Scientist: A phenylalanine on a loop near the N terminus stands out in this site, right beside a second one. What protein is this, and what do we start from?

Colleague: It is the antitoxin HigA from Bacteroidales, paired with a helical minibinder. Every structure and outcome here is computed rather than measured, with binding predicted from how a model rates the interface.

Scientist: Then the target is: MNTQTRHFFDPAKLPAVYHPGETLYEKLQEMGMEVKEFATKISIPEEVIVSVIKGQGSITPKMAETFEMITKIPAYMWLRHQKSYDDFIARKKTSL

And the starting binder is: QKKRKRTGGRLLIMQVRNIAEDIAELEAKGDLSEEELKEIMLKKFAAIFKKAKKSGLSSERYEAVFERMKATLAAFKELSEEEAEKRIDELARQ

Predicted starting complex, target first:
């Protein structure tokens, strides 16, 4: 009952969320796979993948599924982190 | 040494963030004490350290993960940054 009026954990104190494209790029480097090669394998234009890596483009559900097939990182984790990034950016825009 | 695959620090830091969001959701439900929430977080962090050790993560990337865990644990209202550092240091020695 009283625990609902107390907040033990303050999400506002959490570190900044980086764009999941940084994780994608790092994973491709670990795999020894060039961005162009990756884009070809999943049939997505290279410039779209580059935009995600630069933190400019968002990961869509279809992209997340294809990312999983190659990287073995589950699609839901890609989408979850994209949402976390978007929420963080939205909060930042509403603060002074 | 000669490893075909190594886990990058970015993926592990993403997982640390996921854990933090899970803790915030659990707290919102109001069923768990602060100490229970800390225990859950630390147990999940221990799993990340185990994965990092197996993957041969560079010392720089290991330190980045470690710093993110400390910063995340410090989001608990009644936990100082010094106490968070101590708890994470103890965990890293396991």

Each design is compared with the best so far, the reference, and swaps are always in the binder. What about Glu21Leu + Ala75Val? Glu21 in helix 1 forms a salt bridge with target Arg80 and a hydrogen bond with Ser84. Ala75 in helix 3 touches target Phe9 and Leu14 and bonds backbone to backbone with Asp10.

Colleague: The design scores level with the reference, which stays. Leu21 rests against target Arg80, and Val75 reaches Lys13 but loses the backbone bond. Added nonpolar contact may offset the lost polar links.

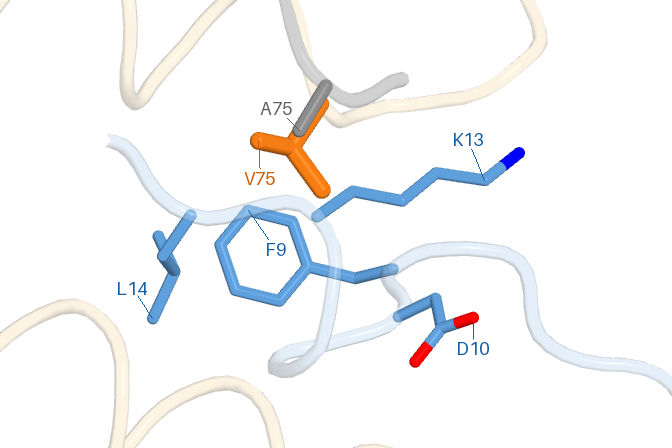
Ala75Val beside target Phe9, Asp10, Lys13 and Leu14, with the old side chain gray, the new one orange and target residues blue. The close-ups each come from a single predicted structure, whose polar contacts are dashed; the description keeps to bonds found in a majority of the models.

Scientist: And Gly8Ser + Leu11Met + Ala20Phe? Gly8, just before helix 1, makes a backbone bond with target Glu30. In the helix, Leu11 touches target Ile73, and Ala20 meets Phe9 and Leu14.

Colleague: It ranks far lower, with no reliable placement on the target. A ring may not fit where alanine sat, though any of the swaps could be responsible.

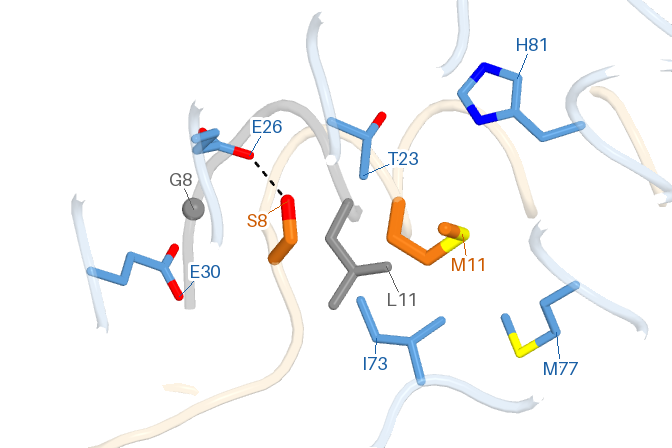
Leu11Met and Gly8Ser near target Glu26, Glu30 and Ile73.

Scientist: What of Asp22Ser + Glu27Leu + Phe76Arg? Asp22 pairs with target Arg80. Glu27 lies along target His7, Phe8 and Phe9, bonding to both phenylalanines' backbone. Phe76, in the loop after helix 3, touches target Phe9.

Colleague: This scores far below the reference, and the model cannot settle on a pose. Leucine's side chain cannot accept hydrogen bonds, serine lacks the charge, and arginine brings charge to an aromatic patch, so each is a plausible cause.

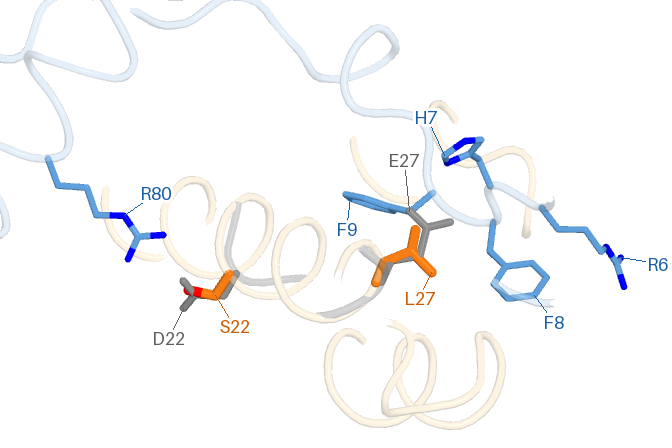
Glu27Leu and Asp22Ser laid onto the reference pose, with target His7, Phe8, Phe9 and Arg80.

Scientist: How does Ile13Tyr + Arg17Tyr + Phe76Val fare? Ile13 leans on target Tyr18, and Phe76 on Phe9. Arg17 touches target Leu14 and Val17 and bonds to the Pro15 backbone, though target Arg91 puts a like charge nearby.

Colleague: It is far inferior by the score. The binder shifts: Tyr13 has no lasting contact, Tyr17 meets target Val17, Tyr18 and His81, and Val76 touches Phe8 and Phe9. The new rings may push helix 1 out of place.

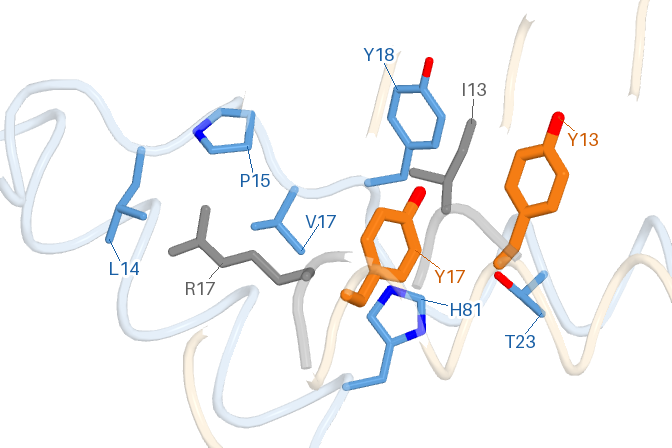
Arg17Tyr and Ile13Tyr near target Val17, Tyr18 and His81.

Scientist: Consider Arg10Met + Arg17Trp. Arg10, early in helix 1, lies among target Tyr18, Glu22, Thr23 and Glu26, with a salt bridge to Glu22 and backbone bonds involving Tyr18 and Glu26. Arg17 sits by target Leu14 and Val17.

Colleague: The pair is predicted to diminish binding. Trp17 bonds to target Ser84 instead of Pro15, while Met10 loses Glu22 and the Tyr18 bond. A nonpolar side chain may suit that acidic patch poorly.

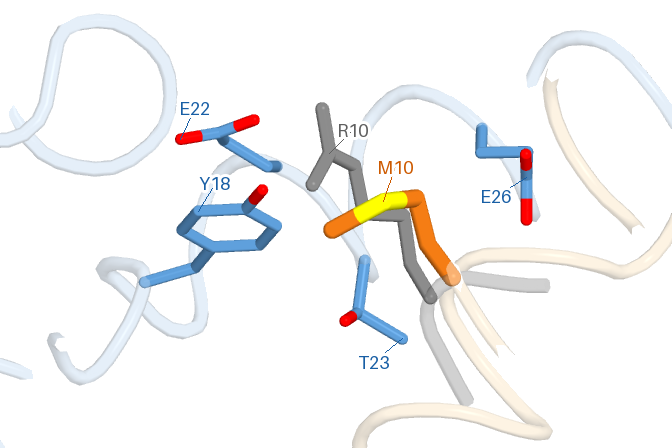
Arg10Met among target Tyr18, Glu22, Thr23 and Glu26.

Scientist: Does Arg61Glu + Glu78Lys matter? Neither Arg61 in helix 3 nor Glu78 in the following loop has a steady target contact.

Colleague: The ranking is essentially unchanged, so the reference stays. Both replacements also stay clear of the target, which probably explains why reversing their charges does little.

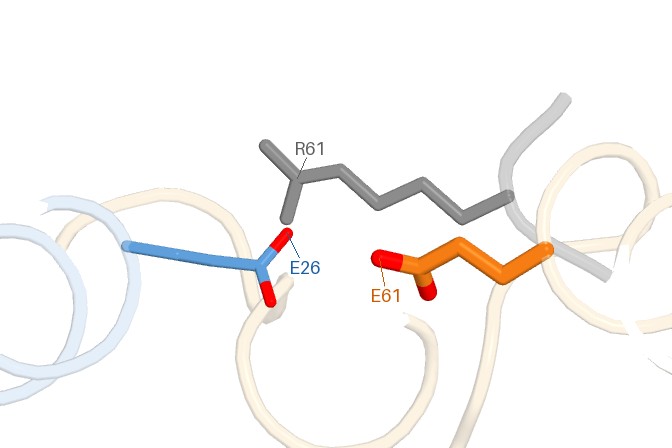
Arg61Glu with target Glu26.

Scientist: What about Arg10Leu + Ala75Gln, changing the partner of target Glu22 and the small residue against Phe9 and Leu14?

Colleague: That ranks lower. Leu10 keeps its backbone bonds but has no salt bridge, and Gln75 retains only target Phe9. Binder Ala20 and Ala71 lose their contacts too, suggesting that the longer glutamine wedges the target loop away.

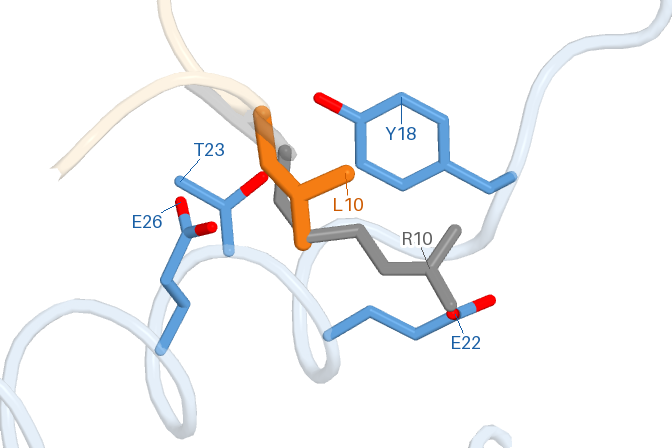
Arg10Leu among target Tyr18, Glu22, Thr23 and Glu26.

Scientist: Next is Asn18Ser + Glu34Asp. Asn18 lies against target Arg80 and makes a backbone bond with it, while Glu34 in helix 2 touches target Phe8.

Colleague: The score falls far below the reference. Ser18 adds a hydrogen bond to target Arg80, but Asp34 only grazes Phe8, and binder Ile23 and Met41 lose target Phe9. Looser packing around the rings may contribute.

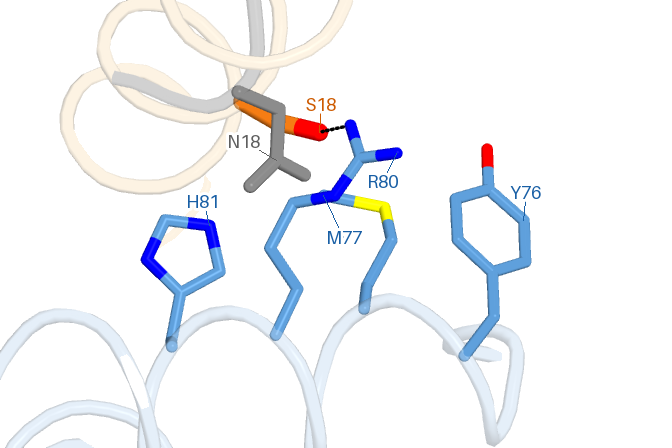
Asn18Ser near target Met77, Arg80 and His81.

Scientist: And Glu27Asp + Arg68Gln + Phe76Leu? Glu27 holds the target loop's backbone, Arg68 in helix 3 touches target Pro15 and bonds to the Ala16 backbone, and Phe76 meets Phe9.

Colleague: It scores about the same and is not kept. Asp27 preserves both backbone bonds, Gln68 keeps target Pro15 without the Ala16 bond, and Leu76 still touches Phe9. Retaining a carboxylate and a nonpolar side chain seems sufficient here.

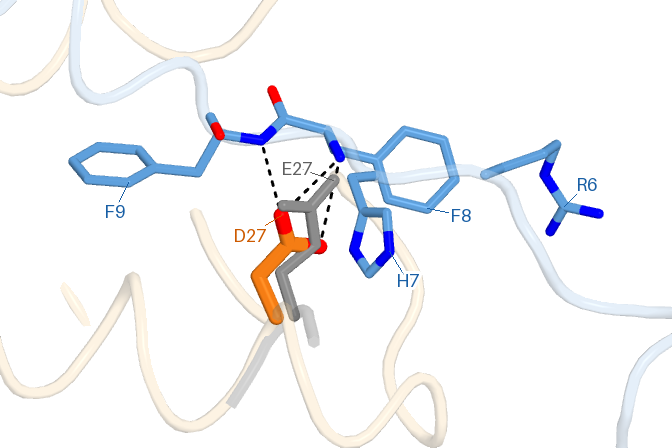
Glu27Asp beside target His7, Phe8 and Phe9.

Scientist: What comes of Ile13Phe + Glu21Ala? Ile13 contacts target Tyr18, and Glu21 links to Arg80 and Ser84.

Colleague: By the score, it is inferior. Phe13 still meets target Tyr18, but Ala21 hardly reaches Arg80. Unlike the earlier leucine, alanine offers little packing in exchange for the polar links, although the new ring could also be costly.

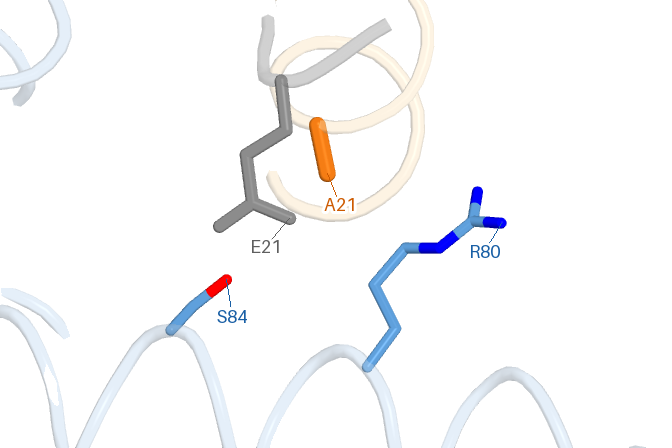
Glu21Ala facing target Arg80 and Ser84.

Scientist: Then Arg4Tyr + Thr72Ile? Arg4 in the N-terminal loop just brushes target Glu30, and Thr72 in helix 3 touches Leu14.

Colleague: This scores below the reference. Tyr4 finds no stable partner, while Ile72 meets target Phe9, Leu14 and Pro15, and binder Ala75 loses Leu14. The contacts give no clear explanation.

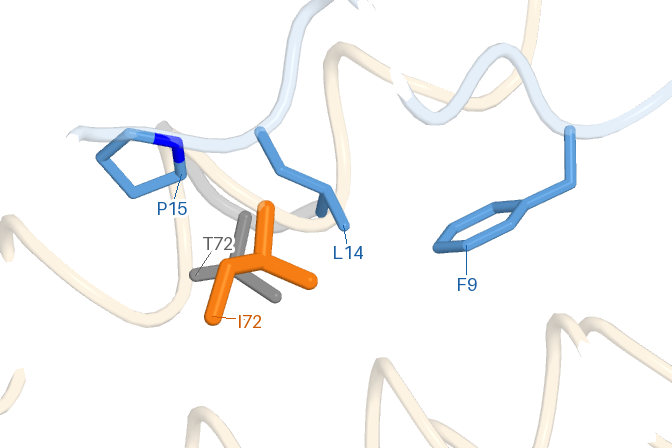
Thr72Ile beside target Phe9, Leu14 and Pro15.

Scientist: How about Arg10Glu + Phe76Leu? Arg10 sits by target Glu22 and Glu26, and Phe76 by Phe9.

Colleague: Predicted binding is greatly diminished, and no dependable pose emerges. Leu76 appears in an earlier design that ties, so the likelier cause is repulsion between Glu10 and the target's glutamates.

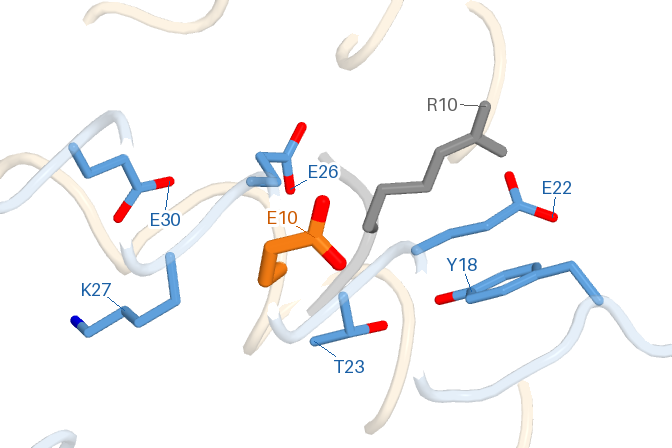
Arg10Glu laid onto the reference pose, with target Tyr18, Glu22, Thr23 and Glu26.

Scientist: Take Glu27Ser + Glu34Thr + Ala75Leu. All three old residues contact the target loop, at Phe8, Phe9 or both.

Colleague: The design ranks much lower. Thr34 keeps target Phe8 and Leu75 reaches Lys13, but Ser27 scarcely meets the loop. Binder positions 27, 75 and 77 all lose their bonds to its backbone, which probably loosens its anchoring.

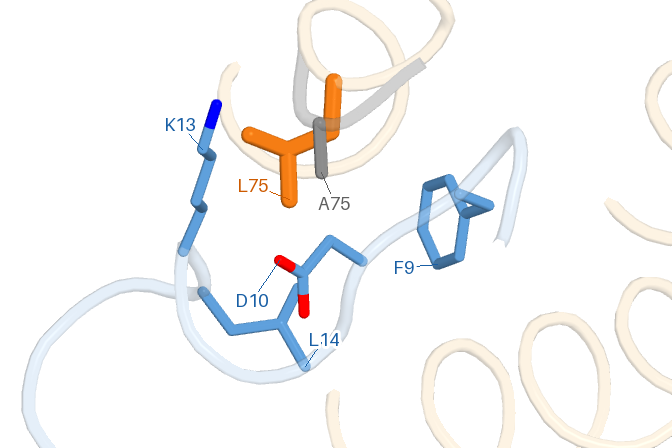
Ala75Leu beside target Phe9, Asp10, Lys13 and Leu14.

Scientist: And Arg6Lys + Arg10Leu + Glu34Asp? Arg6 in the N-terminal loop grazes target Glu30, Arg10 pairs with Glu22, and Glu34 touches Phe8.

Colleague: It scores lower. Lys6 has no lasting contact, and Asp34 keeps target Phe8 this time. Leu10 fills the same patch without the salt bridge or the Tyr18 bond, again hinting that nonpolar packing is not enough there.

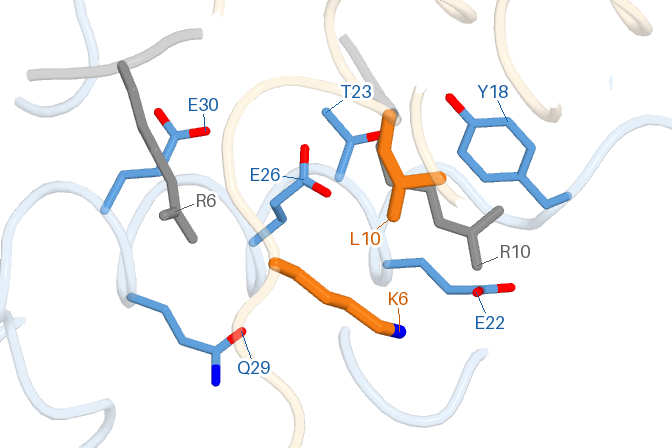
Arg10Leu and Arg6Lys near target Tyr18, Glu22, Glu26 and Glu30.

Scientist: What about Ala64Glu + Glu78Gly? Neither Ala64 in helix 3 nor Glu78 in the loop contacts the target steadily.

Colleague: It scores above the reference and replaces it. The new residues make no steady contact either, though binder Phe76 gains target Phe8 and Ala75 loses Leu14. Glycine might let the binder loop adjust, but the contacts do not explain the gain.

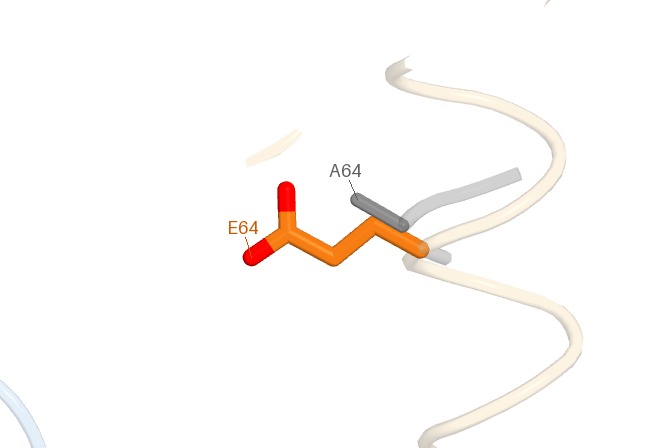
Ala64Glu, with no target residue close enough to draw.

Scientist: From there, what does Arg6Met + Thr72Val + Phe76Tyr do? Arg6 brushes target Glu30, Thr72 touches Leu14, and Phe76 now meets both Phe8 and Phe9.

Colleague: It ranks far lower. Met6 rests on target Glu30 and Tyr76 keeps both rings, but Val72 only skims Phe9 and Leu14. Binder Glu27 and Met41 lose packing against target Phe9, so the pocket around that ring may be distorted.

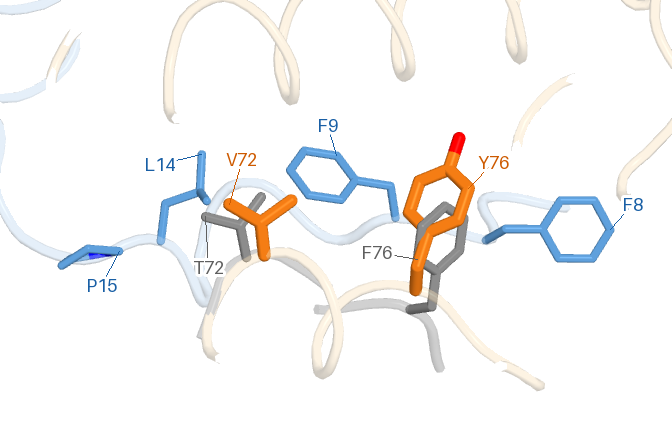
Phe76Tyr and Thr72Val near target Phe8, Phe9, Leu14 and Pro15.

Scientist: And Gly9Phe + Arg10His + Lys77Arg? Gly9 in helix 1 makes a backbone bond with target Glu26, and Arg10 pairs with Glu22. Lys77, in the loop, touches target Phe8 and bonds with it backbone to backbone.

Colleague: These are predicted to boost binding, and the design becomes the reference. The binder's new Phe9 lies against target Tyr18. His10 loses the salt bridge but makes backbone bonds involving target Thr23 and Glu26, so arginine is not essential. Arg77 keeps target Phe8, bonds to the His7 backbone and forms a salt bridge with Asp10. Both ends of the interface gain contacts, so no single swap earns the credit.

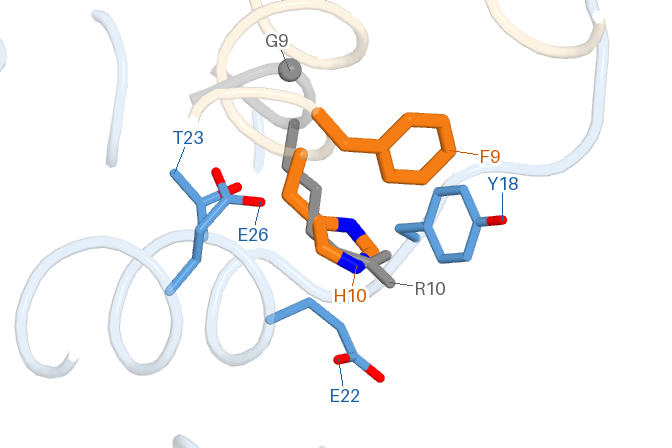
Arg10His and Gly9Phe beside target Tyr18, Glu22, Thr23 and Glu26.

Scientist: How does Ala47Glu + Ser59Lys + Arg77Met compare? Ala47 in helix 2 and Ser59 in helix 3 have no steady target contact, while Arg77 holds target His7, Phe8 and Asp10.

Colleague: It is inferior by the score. None of the new residues keeps in touch with the target. Losing the salt bridge and hydrogen bonds at position 77 is the likeliest reason.

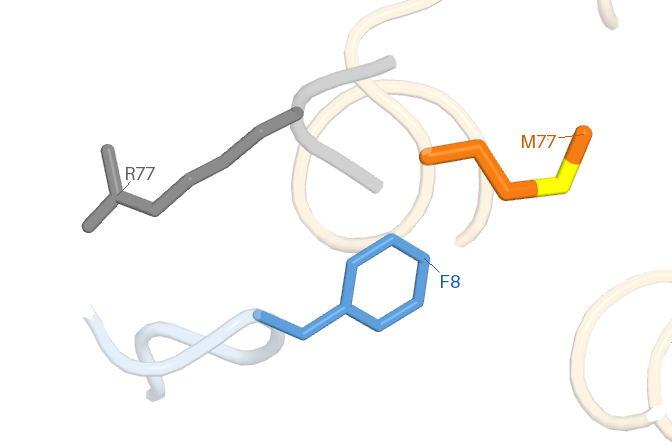
Arg77Met with target Phe8, the reference binder laid onto the new pose.

Scientist: What of Asp22Glu + Glu27Asp + Ala75Ile? Asp22 pairs with target Arg80, Glu27 bonds to the loop backbone, and Ala75 touches Phe9 and bonds with Asp10.

Colleague: That scores below the reference. Both acids keep their partners. Ile75 touches more of the target loop but loses the Asp10 bond, and binder Ala71 loses target Pro15. Crowding is plausible, though valine there is tolerated in an earlier design.

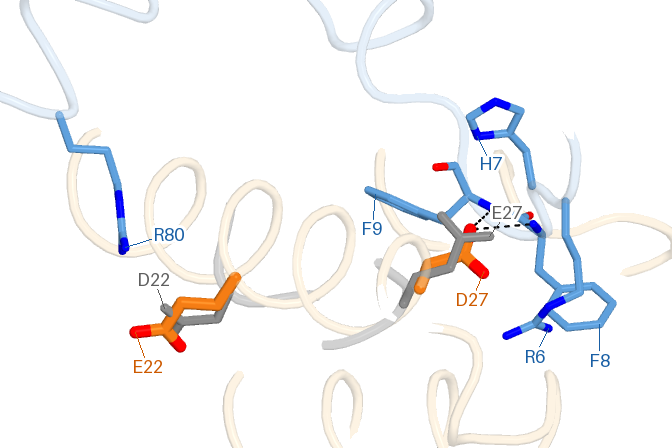
Glu27Asp and Asp22Glu with target His7, Phe8, Phe9 and Arg80.

Scientist: Which design is best overall?

Colleague: The one carrying Gly9Phe + Arg10His + Ala64Glu + Lys77Arg + Glu78Gly. It ranks far higher than the start, with a confidently predicted interface in which Glu64 now bonds to target Tyr18.

Its sequence is: QKKRKRTGFHLLIMQVRNIAEDIAELEAKGDLSEEELKEIMLKKFAAIFKKAKKSGLSSERYEEVFERMKATLAAFRGLSEEEAEKRIDELARQ

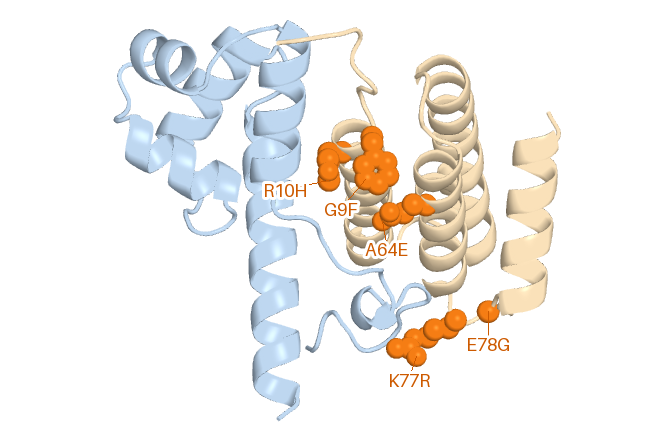
The final complex, with the target pale blue, the binder pale orange and side chains that differ from the start as orange spheres.

Scientist: So what does this target want from a binder?

Colleague: The predictions favor a close fit around target Phe8 and Phe9, supplied by binder Ala20, Ile23, Ala24, Glu34, Met41 and Phe76. They favor a carboxylate at binder position 27 for that loop's backbone, a small residue at 75, and arginine at 77 facing target Asp10.

At the other end, they favor binder Phe9 and Ile13 against target Tyr18, and histidine or arginine at binder position 10 among the glutamates. In between, binder Leu11 and Met14 cover target Ile73, Met77 and Trp78, while binder Asn18 and the acids at 21, 22 and 25 surround target Arg80.

Since the swaps come in groups, the cautions are inferences. The predictions disfavor an acidic or nonpolar side chain at binder position 10, aromatic rings at 13, 17 or 20, losing the carboxylate at 27, and anything larger than valine at 75.